# Reading the interface of a minibinder against 3-hydroxybutyryl-CoA dehydrogenase

Target, from bacterial 3-hydroxybutyryl-CoA dehydrogenase: MPLVEVVRGEQTSDETFETAHRLVKEFNKTAISVEDAPLFAVNRILVPMINEAVFVLGEGIASAEDIDEGMKLGASHPIGPLALADLIGLDTTLLVIETLYTETNDSKYRPAPLLKKYVRAGRLKRKTGEGFYSYK

Starting minibinder, 79 residues: DNRFFHSYIVIFETEKEAIDHLKSKGFTPEAKDDEIYAVNKKGVRLLAKKIEGIWVLIVSPKEGGYFDPGEIMYARAAL

Predicted complex (target, then binder):
């Protein structure tokens, strides 16, 4: 696990923040500095990207396999967004995007209808045997 | 797979700040020595430690590469 997001609160001194970064480095990890905001940096980008992939799937633009292969080859992603959603869990993914939608009150974060449909149908994750893909 | 769930740390100057933050996120903290153990209604557990004069709240995957998905993502959003 190479990355740690170091979250700085309003009352955190520069000295305390520098100490935190040094500790992360001593644990052989890479620190990035992040403000205390919803979903911080990585998930604030990653979860909306997954949600957009579900829109693409639900609109019939491409298959799940082609969307994921496209992101792996076209954007050098180590795993495609729909496979990643299955790994995270579709119920967890839905909860996170719903939270972001509610906190921002911005329609660009609305949950994809197909994501809601899969969660209602109990198609939740790789570990349950079925998400966007089948894992038999 | 741990590759997609990175660690987050939240840092605090004092024990009180760490406890207040955990309570505000729906956790019930219990302080003992240089550690704060916290649990929420869904059984998600967090640990804060005092290390070199600062309090560090660590949110990382369980051994084997998983958080409990719903509780961990909610706890991260609450940080």
């Amino acid at each position: 696990m190479p990355l740690v997001e170091v979250v700085r609160g309003e009352q955190t001194s520069d000295e305390t923040f520098e100490t935190a970064h040094r500790l992360v480095k001593e644990f052989n990890k890479t620190a990035i500095s992040v403000e205390d905001a919803p979903l911080f940096a990585v998930n604030r980008i990653l979860v909306p990207m997954i949600n957009e992939a579900v829109f693409v799937l639900g609109e019939g633009i491409a298959s799940a396999e082609d969307i994921d292969e496209g992101m792996k080859l076209g954007a050098s992603h180590p795993i495609g967004p729909l496979a990643l959603a299955d790994l995270i869990g579709l119920d967890t993914t839905l909860l996170v995007i719903e939270t972001l939608y509610t906190e921002t009150n911005d329609s660009k974060y609305r949950p994809a209808p197909l994501l809601k449909k899969y969660v209602r149908a109990g198609r939740l994750k790789r570990k349950t045997g079925e998400g966007f893909y089948s894992y038999k | 797979d741990n590759r997609f769930f990175h660690s987050y740390i939240v840092i605090f100057e004092t024990e009180k700040e760490a406890i207040d933050h955990l309570k505000s996120k729906g956790f019930t903290p219990e302080a003992k020595d240089d550690e704060i153990y916290a649990v929420n209604k869904k059984g998600v557990r967090l640990l804060a430690k005092k290390i070199e004069g600062i309090w560090v709240l660590i949110v990382s995957p369980k051994e084997g590469g998983y958080f409990d998905p719903g509780e961990i993502m909610y706890a991260r959003a609450a940080l």

The site on the target comprises a strand (Leu3 to Arg8), the following loop and helix, and a largely hydrophobic surface that includes Phe40, Val47, Leu84 and Ile88. All structures and outcomes here are computed predictions, untested by experiment.

Each mutant is built on the best design so far, the incumbent, and compared with it. Mutations are always in the binder.

## 1. Tyr8Gln/Ser24Arg

Tyr8 lies in the binder's first strand and Ser24 in its first helix; neither has assignable contacts, because the starting design cannot be reliably placed. Introduced into that design, the pair produces a large predicted gain in binding and becomes the incumbent.

Gln8 hydrogen-bonds to target Glu5 and rests against Phe40, while Arg24 finds no consistent partner. Glutamine may help position the strand, although the two effects are not separated.

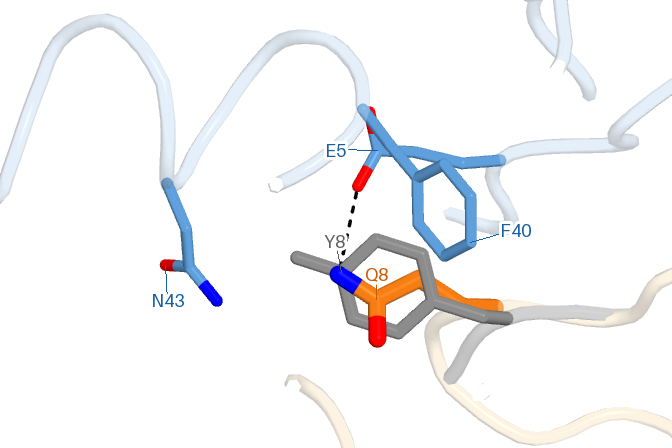
Tyr8Gln, with the old side chain in gray, the new one in orange, and target Glu5, Phe40 and Asn43 in blue. Each close-up shows one of several predicted models, with close polar atoms joined by dashes; only those that persist from model to model count as bonds in the text.

## 2. Gln8Lys/Glu13Arg

Gln8 hydrogen-bonds to target Glu5, and loop residue Glu13 to target Ser13 and Thr16. The predicted outcome is a large loss of binding.

No reliable complex emerges. Arginine cannot accept hydrogen bonds as a carboxylate does, which may contribute.

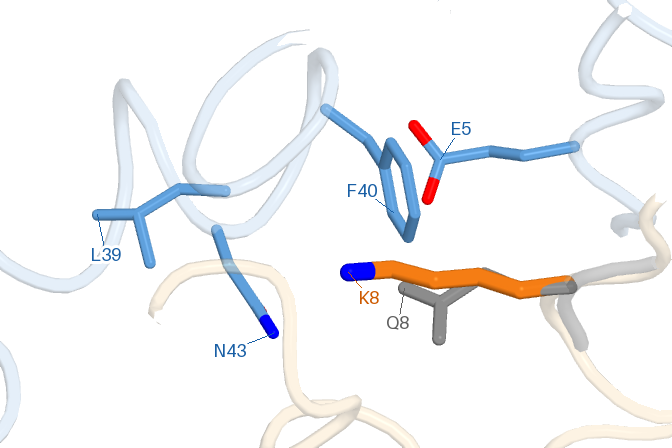
Gln8Lys beside target Glu5, Leu39, Phe40 and Asn43.

## 3. Asp1Tyr/Ile54Tyr

Terminal Asp1 grazes target Phe27, and Ile54, in the fifth strand, lies against target Thr16, Thr19 and Ala20. For this mutant, we'd expect binding to be much weaker than the incumbent's.

The binder's placement becomes uncertain. Tyr54 may be too bulky for the target helix, but no contacts are available to confirm this.

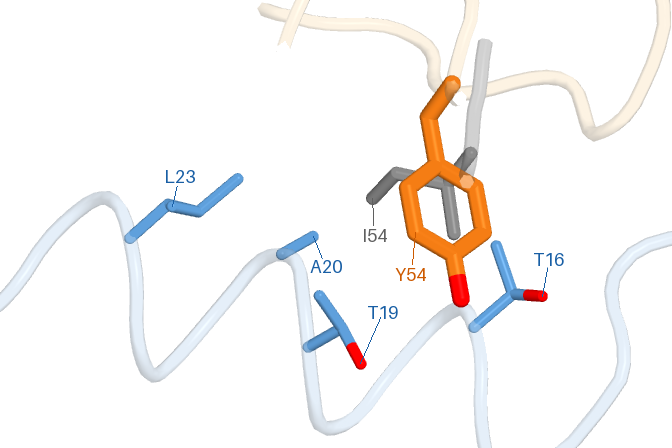
Ile54Tyr beside target Thr16, Thr19, Ala20 and Leu23.

## 4. Glu13His/Met73Thr

Glu13 bonds to target Ser13 and Thr16, while Met73, in the second helix, contacts target Val47 and Ile88. The pair is a large predicted loss for binding.

The binder shifts, His13 keeps only the bond to target Thr16, and Thr73 has no stable contact. Both a polar anchor and hydrophobic packing seem to suffer.

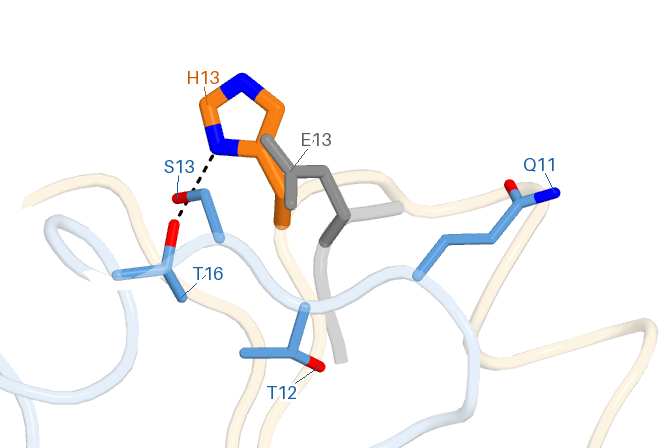
Glu13His beside target Gln11, Thr12, Ser13 and Thr16.

## 5. Glu17Ala

Glu17, in the first helix, rests against target Gln11. Introduced into the incumbent, Glu17Ala produces a predicted gain in binding and is carried forward.

Ala17 only brushes target Glu10. The benefit plausibly comes from removing a negative charge near that acidic residue.

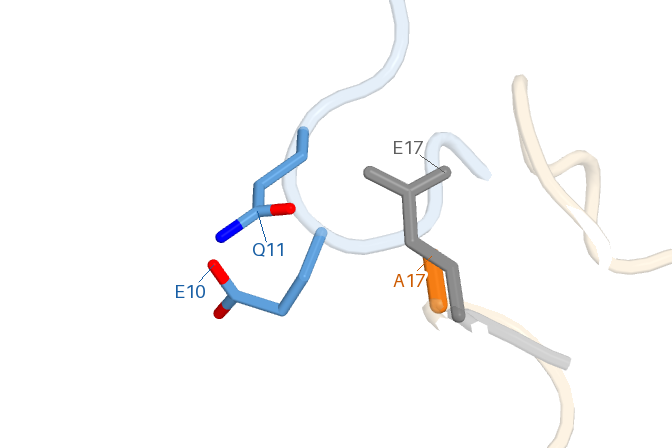
Glu17Ala beside target Glu10 and Gln11.

## 6. Ala77Val

Ala77, in the second helix, lightly touches target Leu39 and Val96. The computed outcome is no real change in binding, so alanine stays.

Val77 packs against both residues and target Thr99. Added contact evidently need not improve a design.

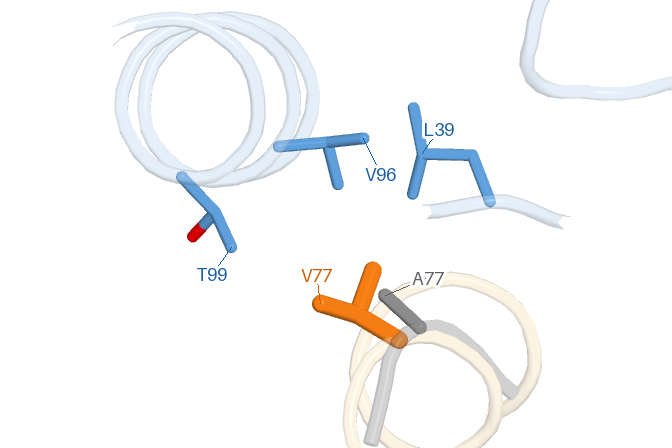
Ala77Val beside target Leu39, Val96 and Thr99.

## 7. Arg3Lys/Ile54Arg

Loop residue Arg3 has no consistent partner, whereas Ile54 covers target Thr16, Thr19, Ala20 and Leu23. We'd expect this mutant to bind much more weakly than the incumbent.

Lys3 remains unengaged. Arg54 forms a salt bridge with target Glu15 and bonds to Thr16, but leaves the other three residues. The polar contacts probably cannot repay the lost hydrophobic packing.

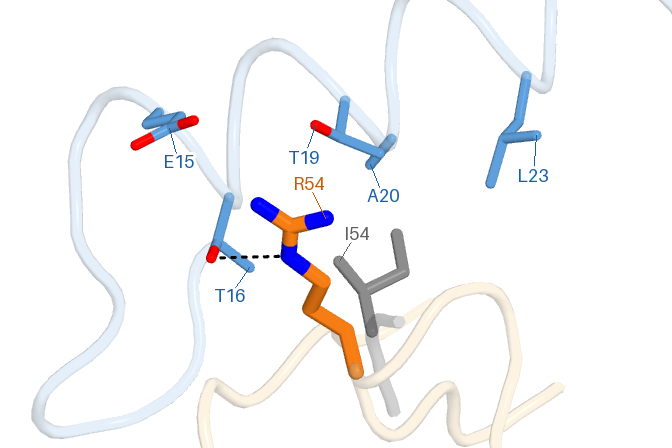
Ile54Arg beside target Glu15, Thr16, Ala20 and Leu23.

## 8. His6Ser/Leu79Lys

Loop residue His6 contacts target Leu3 and Val42 and hydrogen-bonds to Glu5; terminal Leu79 meets target Phe40. The pair is a predicted loss for binding.

The binder shifts, leaving Ser6 with glancing contacts, while Lys79 trades target Phe40 for a salt bridge with Glu103. Reduced packing at either position could be responsible.

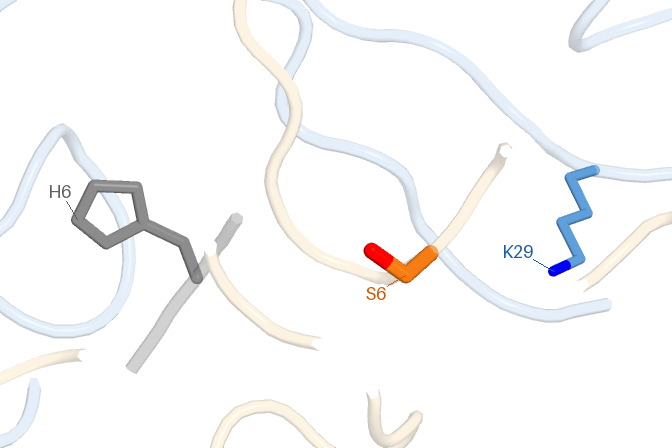
His6Ser near target Lys29, with the old binder laid onto the new pose.

## 9. Ile11Val/Phe67Lys

Ile11, in the first strand, makes backbone hydrogen bonds to target Val7, Gly9 and Thr12 and touches Ala20; loop residue Phe67 has no regular contact. Introduced into the incumbent, the pair produces a modelled gain in binding, and both mutations are kept.

Val11 retains the same contacts and Lys67 acquires none, so the contacts do not explain the gain.

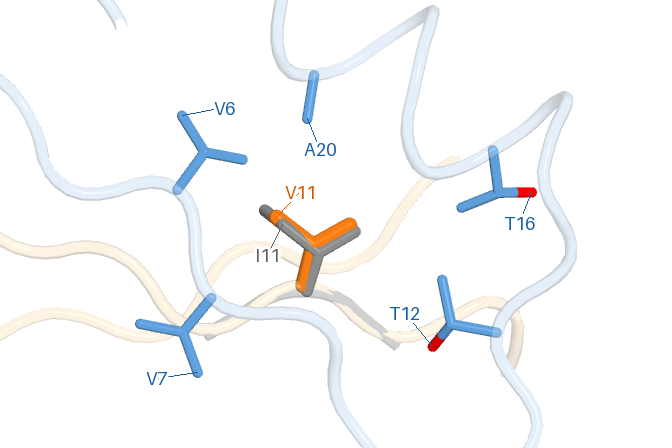
Ile11Val beside target Val7, Thr12 and Ala20.

## 10. Asn2Ser/Ala17Glu

Loop residue Asn2 is unengaged, and Ala17 grazes target Glu10. The predicted outcome is a large loss of binding.

Ser2 stays unengaged and Glu17 only brushes target Gln11, while binder Arg3 and Phe4 lose some packing. The result fits the charge repulsion suggested by mutant 5, though Ser2 may contribute.

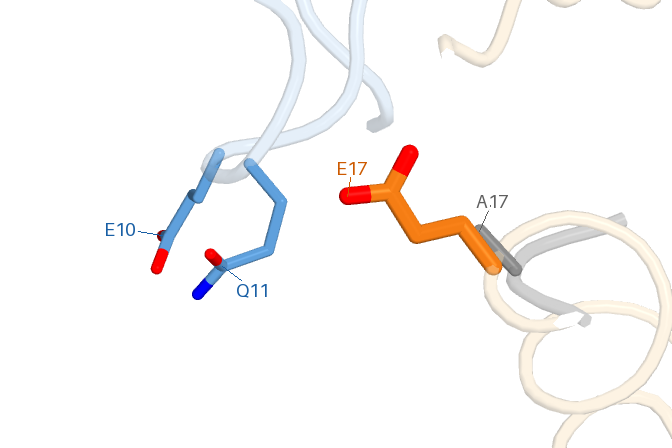
Ala17Glu beside target Glu10 and Gln11.

## 11. Ile9Met/Ile54Glu

Ile9 pairs with the target strand and contacts its Val4 and Val6; Ile54 sits on the target helix. We'd expect binding to be much weaker than the incumbent's.

Met9 keeps those contacts and reaches target Val24. Glu54 bonds to target Thr19 but abandons Ala20 and Leu23, and binder Glu52 loses its salt bridge with target Arg22. Charge at position 54 again seems poorly suited.

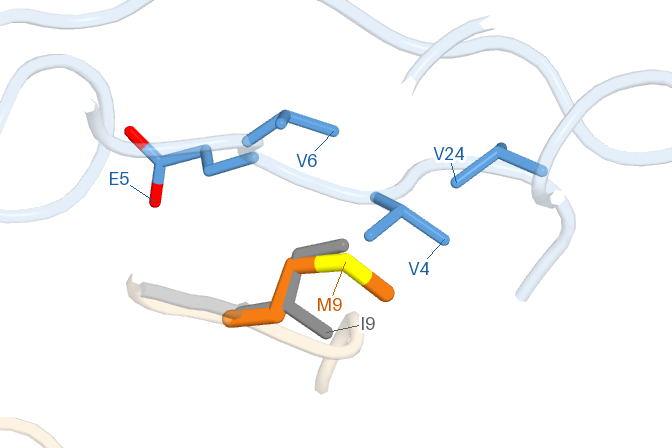
Ile9Met beside target Val4, Glu5, Val6 and Val24.

## 12. Val10Ile/Glu13Asp

Val10, in the first strand, contacts target Val7 and Phe40; Glu13 bonds to target Ser13 and Thr16. The pair is predicted to be binding-neutral and is not kept.

Ile10 meets the same partners and Asp13 preserves the hydrogen bonds, probably because each conserves the original chemistry.

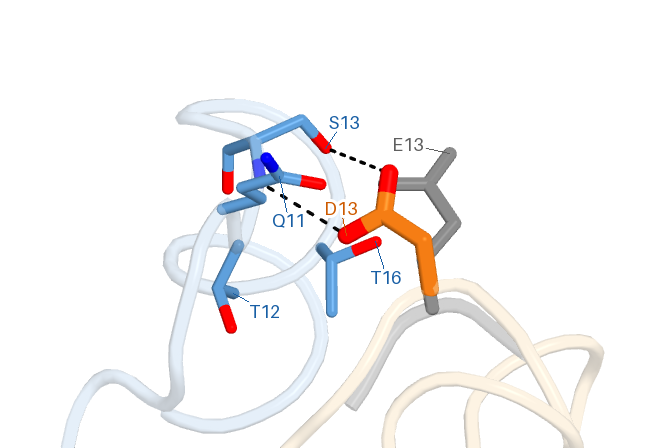
Glu13Asp beside target Gln11, Thr12, Ser13 and Thr16.

## 13. Glu13Asp

Here Glu13, the partner of target Ser13 and Thr16, is shortened alone. Introduced into the incumbent, Glu13Asp produces no net change in predicted binding, so glutamate stays.

Asp13 again retains the hydrogen bonds, suggesting that the carboxylate matters more than its reach.

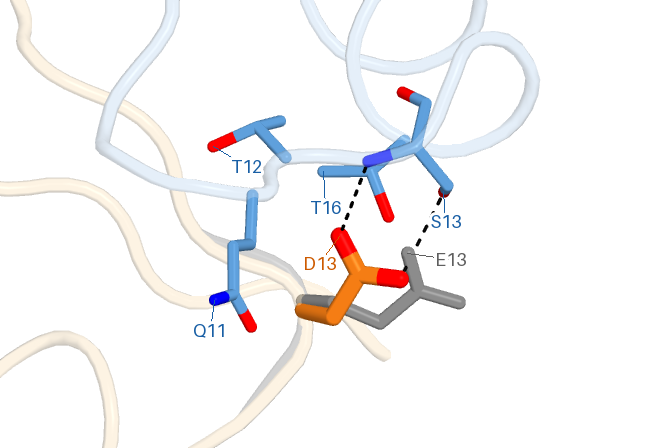
Glu13Asp with target Ser13 and Thr16 nearby.

## 14. Val11Met/Arg24Ala

Val11 bonds through its backbone to target Val7, Gly9 and Thr12, and Arg24 now forms a salt bridge with target Glu10. The computed outcome is a large loss of binding.

Met11 touches more of the target, including Val6 and Phe17, but loses its backbone bonds, and Ala24 cannot form the salt bridge. Either loss could outweigh the extra packing.

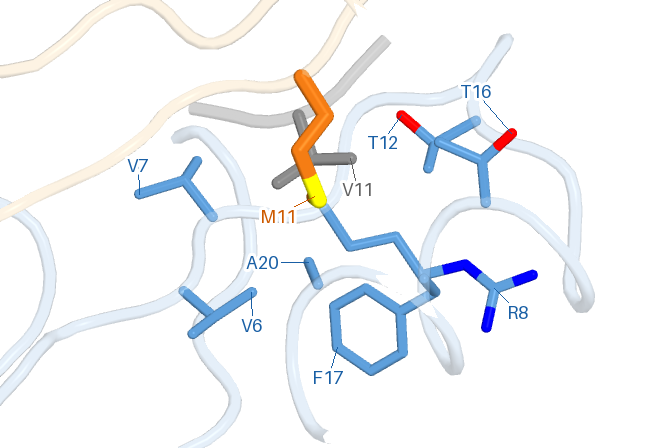
Val11Met beside target Val6, Val7, Thr16, Phe17 and Ala20.

## 15. Ile9Leu/Glu13Tyr

Ile9 lies against target Val4 and Val6, and Glu13 bonds to target Ser13 and Thr16. For this mutant, we'd expect much weaker binding than the incumbent's.

Leu9 preserves strand pairing but loses target Val6, while Tyr13 merely grazes target Thr16. The missing carboxylate is a likely cause, though it is not isolated.

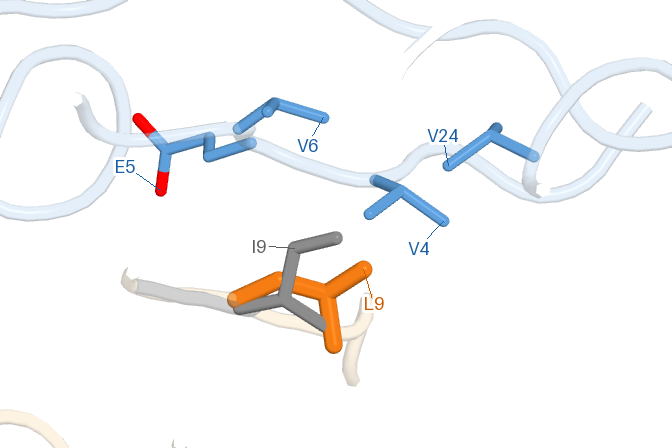
Ile9Leu beside target Val4, Glu5, Val6 and Val24.

## 16. Arg3Gln/Val10Phe

In this incumbent Arg3 rests on target Pro78, and Val10 on target Val7 and Phe40. The pair is a large modelled loss for binding.

Gln3 disengages. Phe10 keeps both partners, but binder Leu79 loses target Phe40, perhaps crowded out by the ring.

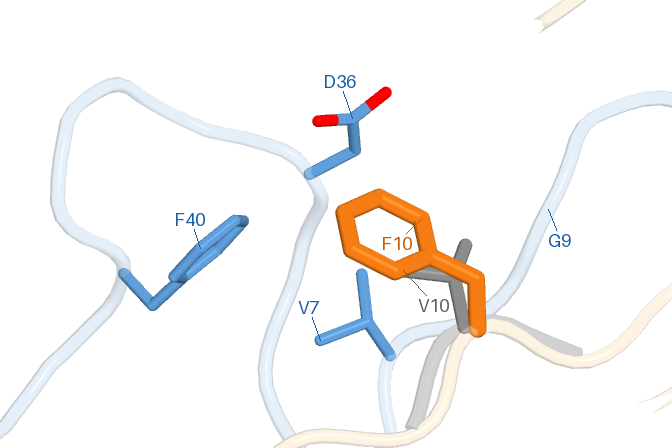
Val10Phe beside target Val7, Gly9, Asp36 and Phe40.

## 17. Phe4Tyr

Loop residue Phe4 nestles among target Leu46, Pro78, Ile79 and Leu84. Introduced into the incumbent, Phe4Tyr produces no net change in predicted binding and is not adopted.

Tyr4 makes no persistent contact. The contacts do not explain why this costs so little.

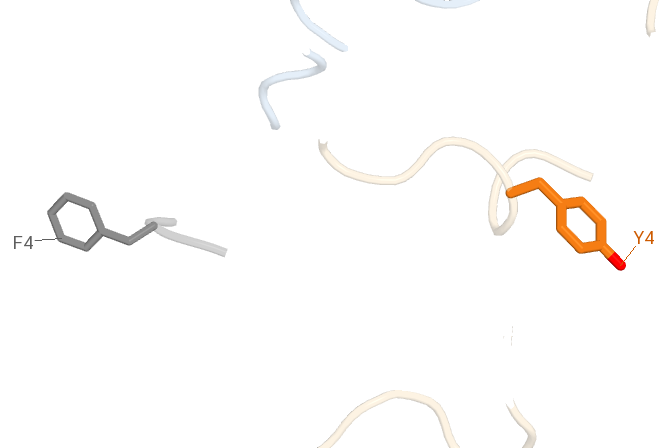
Phe4Tyr, with the old binder laid onto the new pose and no target residue close enough to draw.

## 18. Tyr74Asn

Tyr74, in the second helix, skims target Thr92 and Leu95. The predicted outcome is a loss of binding.

Asn74 brushes only target Thr92, and binder Arg3, Phe4 and Met73 lose packing, although new contacts appear elsewhere. The ring may support the interface indirectly.

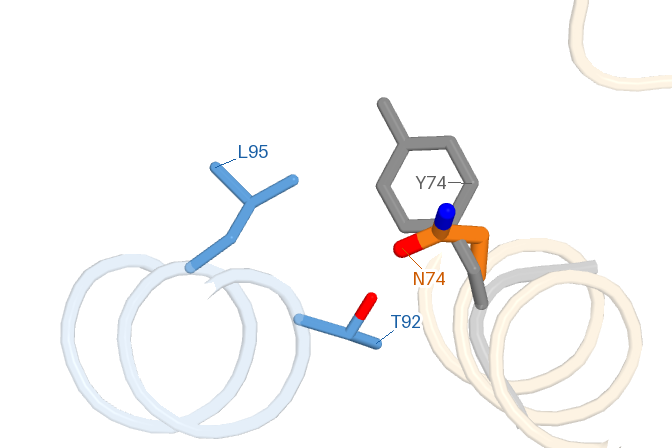
Tyr74Asn beside target Thr92 and Leu95.

## 19. Pro69Met/Met73Trp

In the second helix, Pro69 contacts target Leu87, and Met73 target Val47 and Ile88. We'd expect binding to be weaker than the incumbent's.

Met69 moves to target Ile88 and Trp73 adds target Asn43 and Leu46, but binder Arg3 and Phe4 lose packing. The added bulk may disturb the fit nearby.

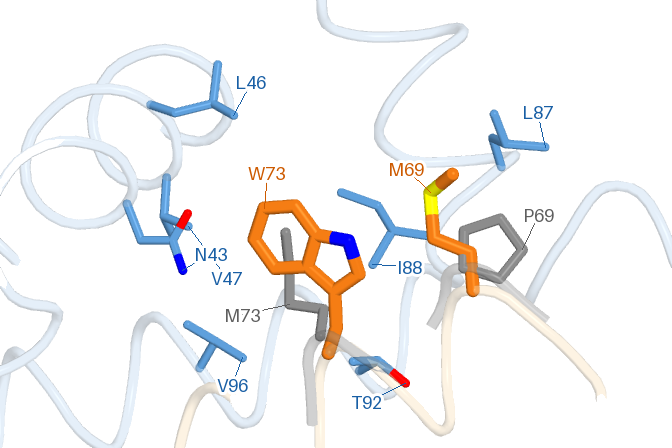
Pro69Met/Met73Trp beside target Asn43, Leu46, Val47, Leu87 and Ile88.

## What this target wants

The best design overall is mutant 9, which carries Tyr8Gln/Ile11Val/Glu17Ala/Ser24Arg/Phe67Lys. Its interface is confidently modelled, and its predicted binding is far better than the starting design's.

Its sequence: DNRFFHSQIVVFETEKAAIDHLKRKGFTPEAKDDEIYAVNKKGVRLLAKKIEGIWVLIVSPKEGGYKDPGEIMYARAAL

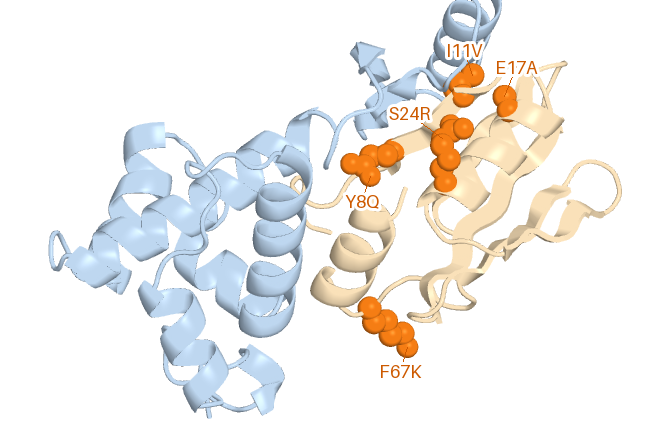
The final complex, with the target in pale blue, the binder in pale orange, and side chains that differ from the start as orange spheres.

The predictions favor a binder strand, residues 7 to 11, paired with the target's strand. Along it, Gln8 supplies a hydrogen bond to target Glu5, as does neighboring His6, and compact beta-branched residues suit positions 9 to 11. Beyond the strand, they favor a carboxylate at 13 for target Ser13 and Thr16, and isoleucine at 54 against the target helix. Near target Glu10, alanine is preferred at 17, with binder Arg24 offering a complementary charge. Binder Pro69, Met73 and Leu79 cover the hydrophobic surface, with Tyr74 in apparent support.

The predictions disfavor glutamate at 17, charged or aromatic residues at 54, loss of the carboxylate at 13, and bulky replacements in the paired strand or at 69 and 73. Most of these preferences are inferred from double mutants. Across the series, preserving hydrogen bonds and close hydrophobic fit appears to matter more than adding contacts.